User: How does this starting nanobody sit on its target, the bacterial crossover junction endodeoxyribonuclease RuvC?

Target: MIVMGIDPSTITTGYGIVTYEGNKILPVDFGVIRTNTAQALPSRLLTIFESMSLLIDRFHPDEIAVEEIFQARNAQMALKLGQARGVVILASALKDISTAEYSPREVKLAVVGYGNASKEQVRRMIRDLLSIHKERMEYDAADALAVAVCHCHRVGMRQRMSQ

Starting binder: QVQLVESGGGMVQPGGSLRLSCAASGFNFSVRAMSWVRRAPGKGPEWVSTINGQGSITSYADSVKGRFTISRDNAKNTLYLQMNSLKPEDTALYYCARGEFGGIDIGGGHWGQGTQVTVSS

Co-folded model of the target and the binder:
């Protein structure tokens, strides 16, 4: 199966695509959707929506995993994260792809083994888990890959329990 | 008013190359994903390629992967399609369209008049 993980933001949204086959997770692609911060919020949200639609059409993910807003630093940040996240979920729904949501703590526990890991710890572990050693990897892309890996672990648990 | 004007079509022998251009106006080009779509004689529209607003994400139909390259110049409001290793089956009227292809009509009903590409020996 193909899993796409998303780390939403109105500025830089991370994406990471992996395959999950026989308890093995392999990287397919990763990167970021950048918006132009000189553009108004509606234009930035449109950029995220259209880029999500393109990623879905290119990679044909079976499932999409999105990071939840666990706790924002302030009300304006929470609203912006919610808007970006809503656009991602809408793009997925339009393509009839189910979404799963994970807290930052769940993602860090699944990848690093504890819930308060740093961004660098997450990125290092993602590089090791997926054997990505030479490519440049932005933190937002690493976070998105971590969301995808977290989802693969939940899928693996779900499959073992149903057997 | 949205305007999309394609150019660069022509007649070419199999194995040849062409570069299509699309001049865009009347909207915020740098924000919008852009697509190439083609219509062969007697067939419906076929999606060819899409590029996101920043040019960082691209996708191609399987029939053109490795042969065609989509690109954009946001400073010039221009979309491009480099077509290499052309085949007779690439013969079609080529349109640029605003938006992505995949469940919503391409460009929300905004595309140009097209440019003809004819590949024949």
């Amino acid at each position: 199966m193909i899993v796409m993980g998303i780390d939403p933001s109105t500025i830089t949204t991370g994406y990471g695509i992996v395959t999950y086959e026989g308890n093995k997770i392999l990287p397919v692609d990763f990167g970021v959707i950048r918006t132009n911060t000189a553009q108004a919020l509606p234009s930035r949200l449109l950029t995220i929506f259209e880029s999500m639609s393109l990623l879905i059409d290119r990679f044909h993910p079976d499932e999409i995993a999105v990071e939840e807003i666990f706790q924002a630093r302030n009300a304006q940040m929470a609203l912006k994260l919610g808007q970006a996240r809503g656009v991602v979920i809408l793009a997925s729904a339009l393509k009839d792809i189910s979404t799963a949501e994970y807290s930052p703590r769940e993602v860090k526990l699944a990848v690093v083994g504890y819930g308060n890991a740093s961004k660098e710890q997450v990125r290092r572990m993602i590089r090791d888990l997926l054997s990505i050693h030479k490519e440049r990897m932005e933190y937002d892309a690493a976070d998105a890959l971590a969301v995808a890996v977290c989802h693969c672990h939940r899928v693996g648990m779900r499959q073992r329990m149903s057997q | 008013q949205v305007q999309l004007v394609e150019s660069g079509g022509g007649m070419v022998q199999p194995g040849g190359s062409l570069r299509l251009s699309c001049a865009a106006s009347g909207f915020n080009f740098s924000v919008r994903a852009m697509s190439w779509v083609r219509r062969a004689p007697g067939k419906g529209p076929e999606w060819v390629s899409t590029i996101n607003g920043q040019g960082s994400i691209t996708s191609y139909a399987d029939s053109v992967k490795g042969r065609f390259t989509i690109s954009r110049d946001n400073a010039k409001n221009t979309l491009y399609l480099q077509m290499n290793s052309l085949k007779p089956e690439d013969t079609a009227l080529y349109y640029c369209a605003r938006g992505e292809f995949g469940g919503i009509d391409i460009g929300g009903g905004h595309w140009g008049q097209g440019t003809q590409v004819t590949v024949s020996s």

Expert: All structures and binding outcomes here are computed predictions, not measurements. Numbering runs sequentially along each chain, without an antibody scheme.

The nanobody covers a mostly helical patch. In CDR1, Val31 rests against target Gln39 and Ser43, while Arg32 forms a salt bridge with target Glu50. In CDR2, Thr50 and Ile57 meet target Leu54, and Asn52 hydrogen-bonds to target Ser51. In CDR3, Glu100 pairs with target Lys95 but lies near the similarly charged Asp57.

User: In the first round, how does A33L change affinity for the target?

Expert: It is predicted to raise it, making this variant the current lead. Like alanine, leucine at this CDR1 position lies against target Glu50 and hydrogen-bonds to it through the backbone, but it also reaches target Leu54. That added hydrophobic contact plausibly outweighs contacts lost by binder Val31 and Glu100.

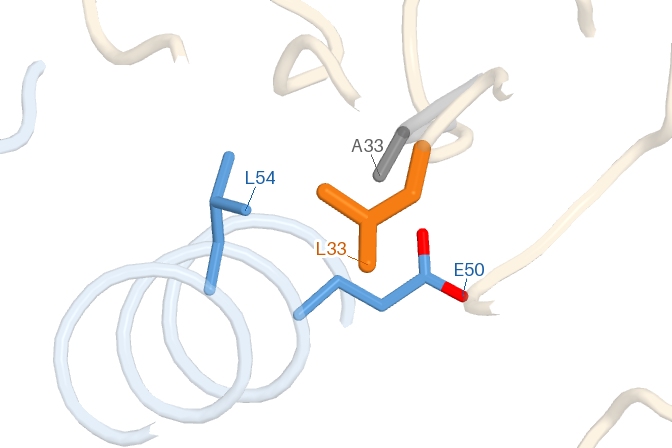
A33L is shown with the old side chain in gray, the new one in orange, and target Glu50 and Leu54 in blue. The close-ups each come from a single predicted structure, whose polar contacts are dashed; only those that persist from model to model count as bonds in the text.

User: Does L33H raise, lower or preserve binding?

Expert: It lowers predicted binding sharply. Leucine fits against target Glu50 and Leu54, whereas the histidine variant cannot be placed reliably. A rigid, polar ring may suit that space poorly.

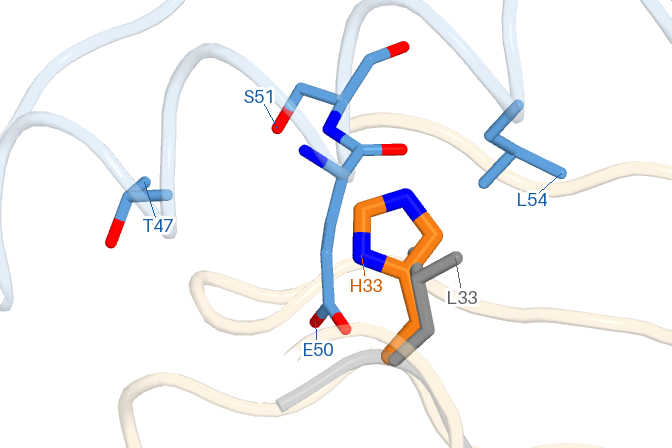
L33H is laid onto the earlier design's pose beside target Thr47, Glu50, Ser51 and Leu54.

User: True or false: V31T would cost the binder some binding.

Expert: True, a loss is predicted. Val31 in CDR1 sits against target Ser43 and Leu46, and with threonine the binding arrangement is uncertain. Exchanging a methyl for a hydroxyl barely changes size, so the added polarity is a likely cause.

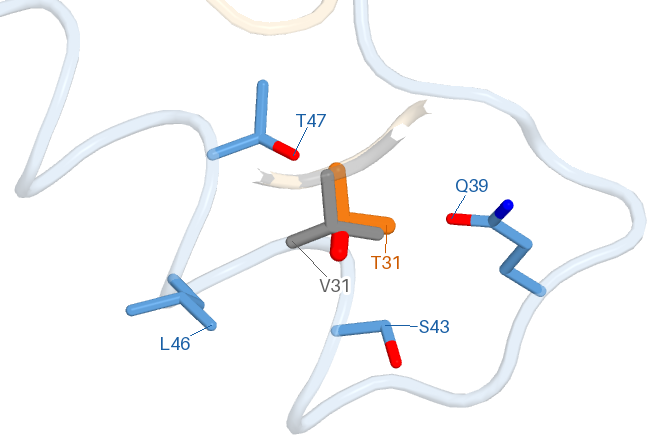
V31T appears with target Gln39, Ser43, Leu46 and Thr47.

User: Would the nanobody bind better or worse after F101R?

Expert: Far better, by prediction, and this becomes the current lead. Phe101 in CDR3 has no consistent target contact, and arginine only grazes target Phe49 and Leu94. Elsewhere, binder Ile104 settles against target Asp57 with a backbone hydrogen bond, and binder Glu100 no longer sits near that negative charge. The benefit may therefore come from rearranging CDR3, even though binder Val31 loosens its contacts.

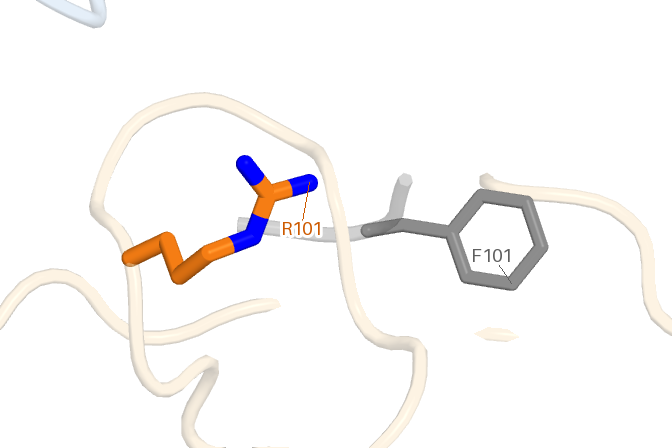
F101R is shown with the old binder laid onto the new pose and no target residue close enough to draw.

User: Does T50L make this a better or a worse binder?

Expert: A much worse one, according to the prediction. Threonine and leucine at this CDR2 position both lean on target Leu54, so the contacts do not explain the drop.

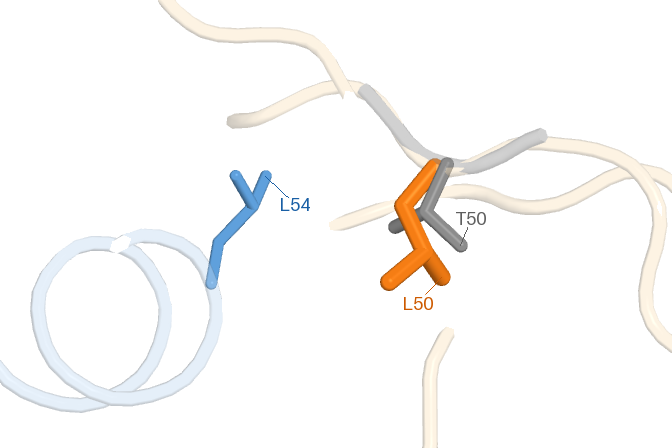
T50L appears beside target Leu54.

User: What does L33R do to affinity?

Expert: It is expected to lower it greatly. Leucine's fit against target Glu50 and Leu54 gives way to no dependable placement. Despite the acidic target residues nearby, a long, charged side chain seems a poor substitute for a hydrophobic one here.

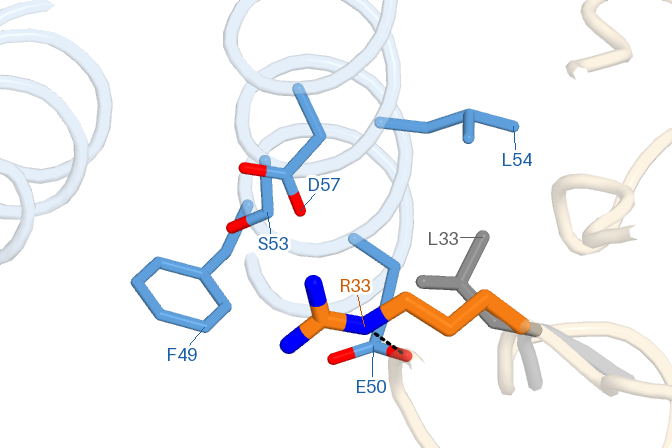
L33R is shown with target Phe49, Glu50, Ser53, Leu54 and Asp57.

User: In the next round, does I51G raise, lower or preserve binding?

Expert: It roughly preserves predicted binding, and the current lead keeps Ile51. Either residue at this CDR2 position only brushes target Leu54, suggesting that the side chain adds little to the interface.

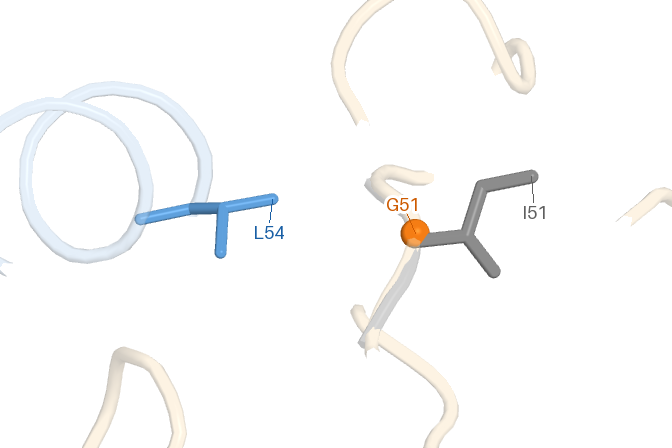
I51G appears beside target Leu54.

User: True or false: N28H would give up some binding.

Expert: True, modelled binding falls. Both side chains at this CDR1 position merely skim target Gln39 and Ser43. Farther away, binder Ile104 loses its hold on target Asp57, and binder Glu100 again approaches that acid. Those shifts may explain the loss, although binder Val31 regains some packing.

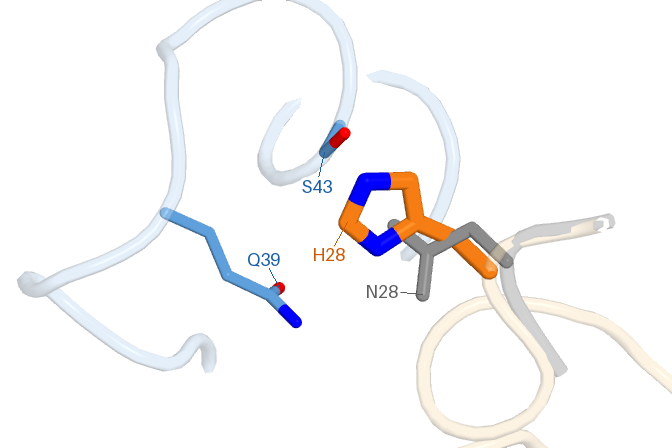
N28H is shown with target Gln39 and Ser43.

User: Would binding be better or worse after V31Y?

Expert: Far worse, the prediction says. In the current lead, Val31 lightly contacts target residues including Ser43, Leu46 and Thr47. Tyrosine lies against target Asn36 and Gln39 and hydrogen-bonds to Asn36. However, binder Ser30 loses its hydrogen bond to target Gln39, and binder Ile104 lets go of target Asp57. The bulky ring may gain its contacts at the expense of the wider fit.

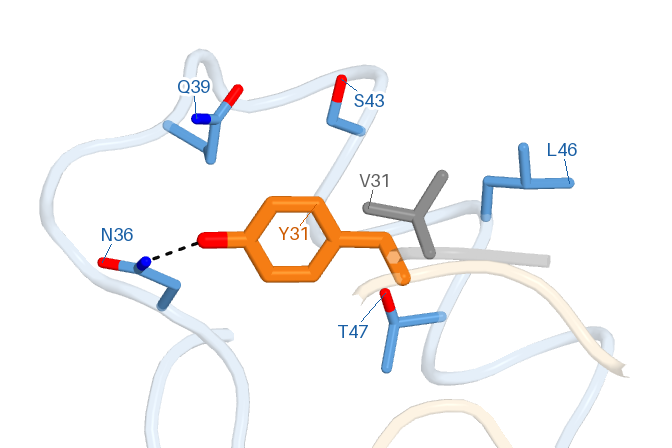
V31Y appears among target Asn36, Gln39, Ser43, Leu46 and Thr47.

User: Is the binder better or worse with L33V?

Expert: It is predicted to be much worse. Valine keeps the contacts with target Glu50 but misses Leu54, and binder Ile104 disengages from target Asp57. Hydrophobicity alone seems insufficient: leucine's reach probably matters, and valine's branching next to the backbone may also fit badly.

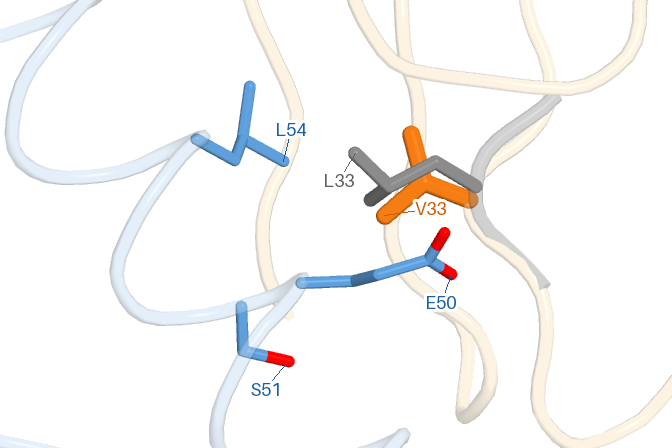
L33V is shown with target Glu50, Ser51 and Leu54.

User: How does G103E change affinity?

Expert: It lowers the computed affinity. Gly103 in CDR3 lies just within reach of target Ser53, Leu54 and Asp57, while glutamate finds no lasting partner. Binder Ile104 also loses its contacts with target Asp57. The loop may need glycine's small size or flexibility, and another negative charge could add repulsion.

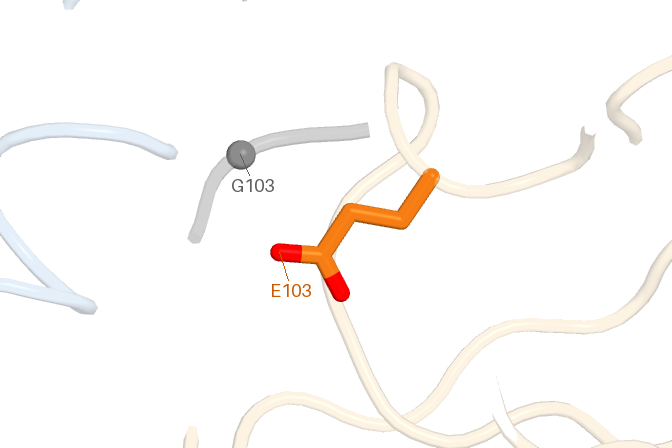
G103E is shown with the old binder laid onto the new pose and no target residue near enough to draw.

User: Does N52D raise, lower or preserve binding?

Expert: It raises predicted binding and joins A33L and F101R in the current lead. Aspartate keeps this CDR2 position's hydrogen bond to target Ser51 and fits more closely against it, perhaps because a carboxylate is a strong acceptor for the serine hydroxyl. Binder Ser30 switches its hydrogen bond from target Gln39 to Asn36, and binder Val31 settles against target Gln39 and Ser43. Binder Gln54 gives up its bond to the backbone of target Arg34.

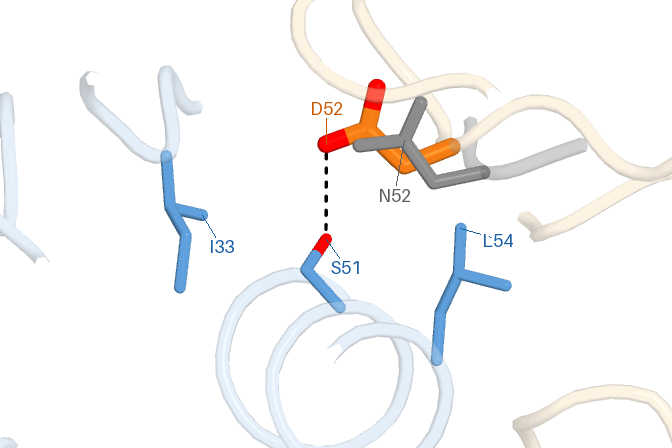
N52D appears with target Ile33, Ser51 and Leu54.

User: True or false: I104N would cost some binding.

Expert: False; predicted binding stays about level, and the current lead keeps Ile104. Both residues at this CDR3 position rest against target Asp57 and hydrogen-bond to it through the backbone. That bond needs no particular side chain, which may explain the tolerance.

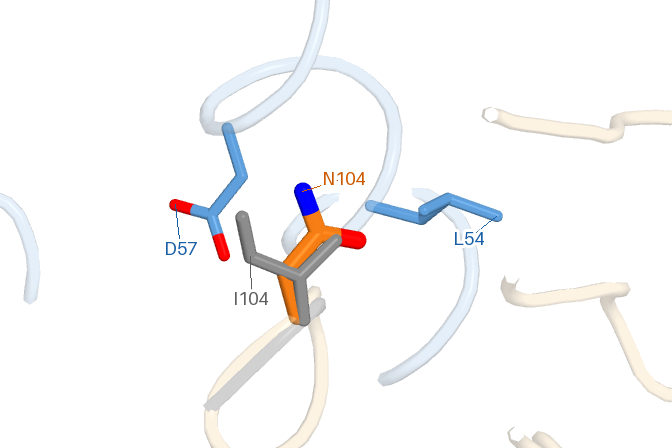
I104N is shown with target Leu54 and Asp57.

User: Would the nanobody bind better or worse after R32H?

Expert: It is expected to bind far worse. Arg32 in CDR1 lies along target Leu46 and Glu50 and forms a salt bridge with the latter, while the histidine variant has no trustworthy placement. Shorter and mostly uncharged, histidine probably cannot reproduce that pairing.

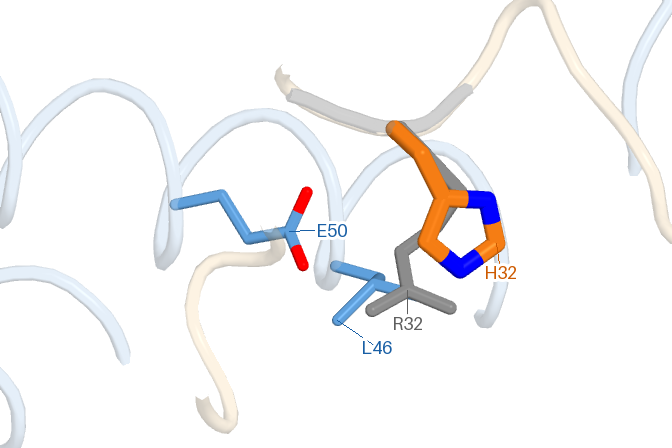
R32H is laid onto the earlier design's pose beside target Leu46 and Glu50.

User: Does S30L make a better or a worse binder?

Expert: Neither; modelled binding is comparable, so Ser30 stays. This CDR1 mutation trades a hydrogen bond to target Asn36 for packing against Asn36 and Gln39, while binder Val31 eases away from target Leu46. The gains and losses appear to cancel.

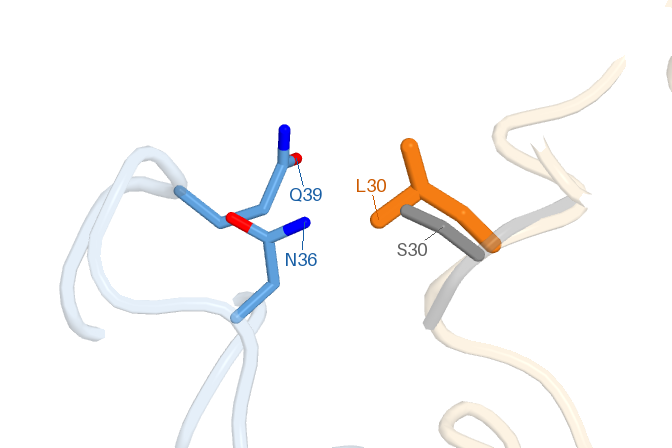
S30L appears with target Asn36 and Gln39.

User: How does G103P affect affinity?

Expert: It is predicted to lower it. Glycine lightly touches target Glu50, Ser53, Leu54 and Asp57, whereas proline makes no persistent contact, and the backbone hydrogen bond from binder Ile104 to target Asp57 disappears. Since both glutamate and proline fare worse, glycine's compactness or backbone freedom probably matters.

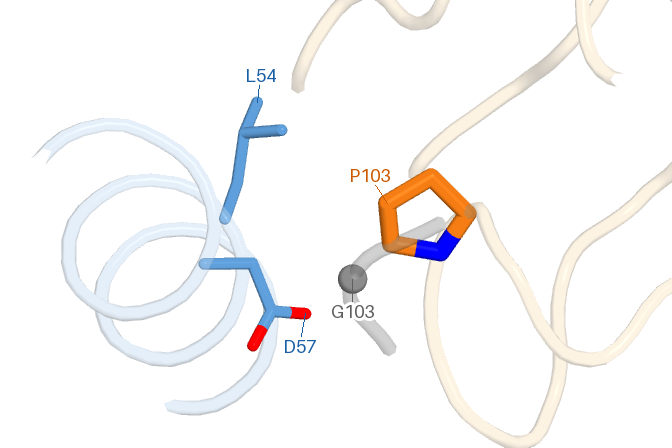
G103P is shown near target Leu54 and Asp57, with the old binder laid onto the new pose.

User: Which design ranks best overall?

Expert: The one carrying A33L, F101R and N52D. It is predicted to bind far better than the start, with a confidently modelled interface.

Final binder: QVQLVESGGGMVQPGGSLRLSCAASGFNFSVRLMSWVRRAPGKGPEWVSTIDGQGSITSYADSVKGRFTISRDNAKNTLYLQMNSLKPEDTALYYCARGERGGIDIGGGHWGQGTQVTVSS

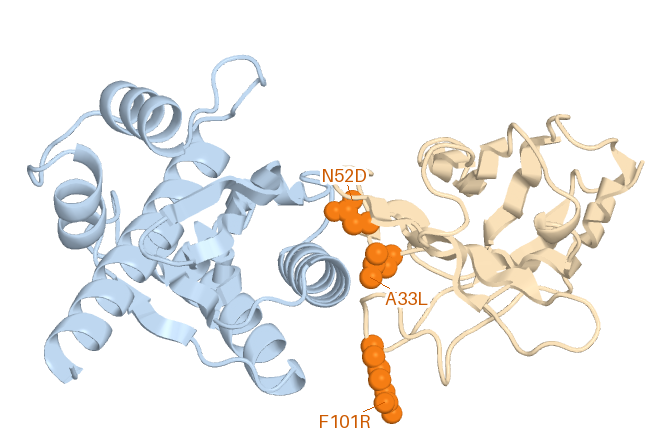
The whole final complex shows the target in pale blue and the binder in pale orange, with side chains that differ from the start as orange spheres.

User: What does this target want from a binder?

Expert: The predictions favor a close fit to the target helix bearing Glu50, Ser51, Leu54 and Asp57. On the binder, that means positively charged Arg32 to pair with target Glu50, hydrophobic Leu33 to reach target Leu54, and a compact hydrogen-bond acceptor, Asp52, for target Ser51. Small, nonpolar Val31 and modestly sized Thr50 support this core, while binder Ile57 covers target Tyr15, Leu54 and Leu55.

In CDR3, they favor Arg101 and Gly103, apparently because these help present the backbone of binder residue 104 to target Asp57. Binder positions 30, 51 and 104 each tolerate the substitution tried.

The binder changes they disfavor are histidine, arginine or valine at 33, histidine at 28 or 32, threonine or tyrosine at 31, leucine at 50, and glutamate or proline at 103.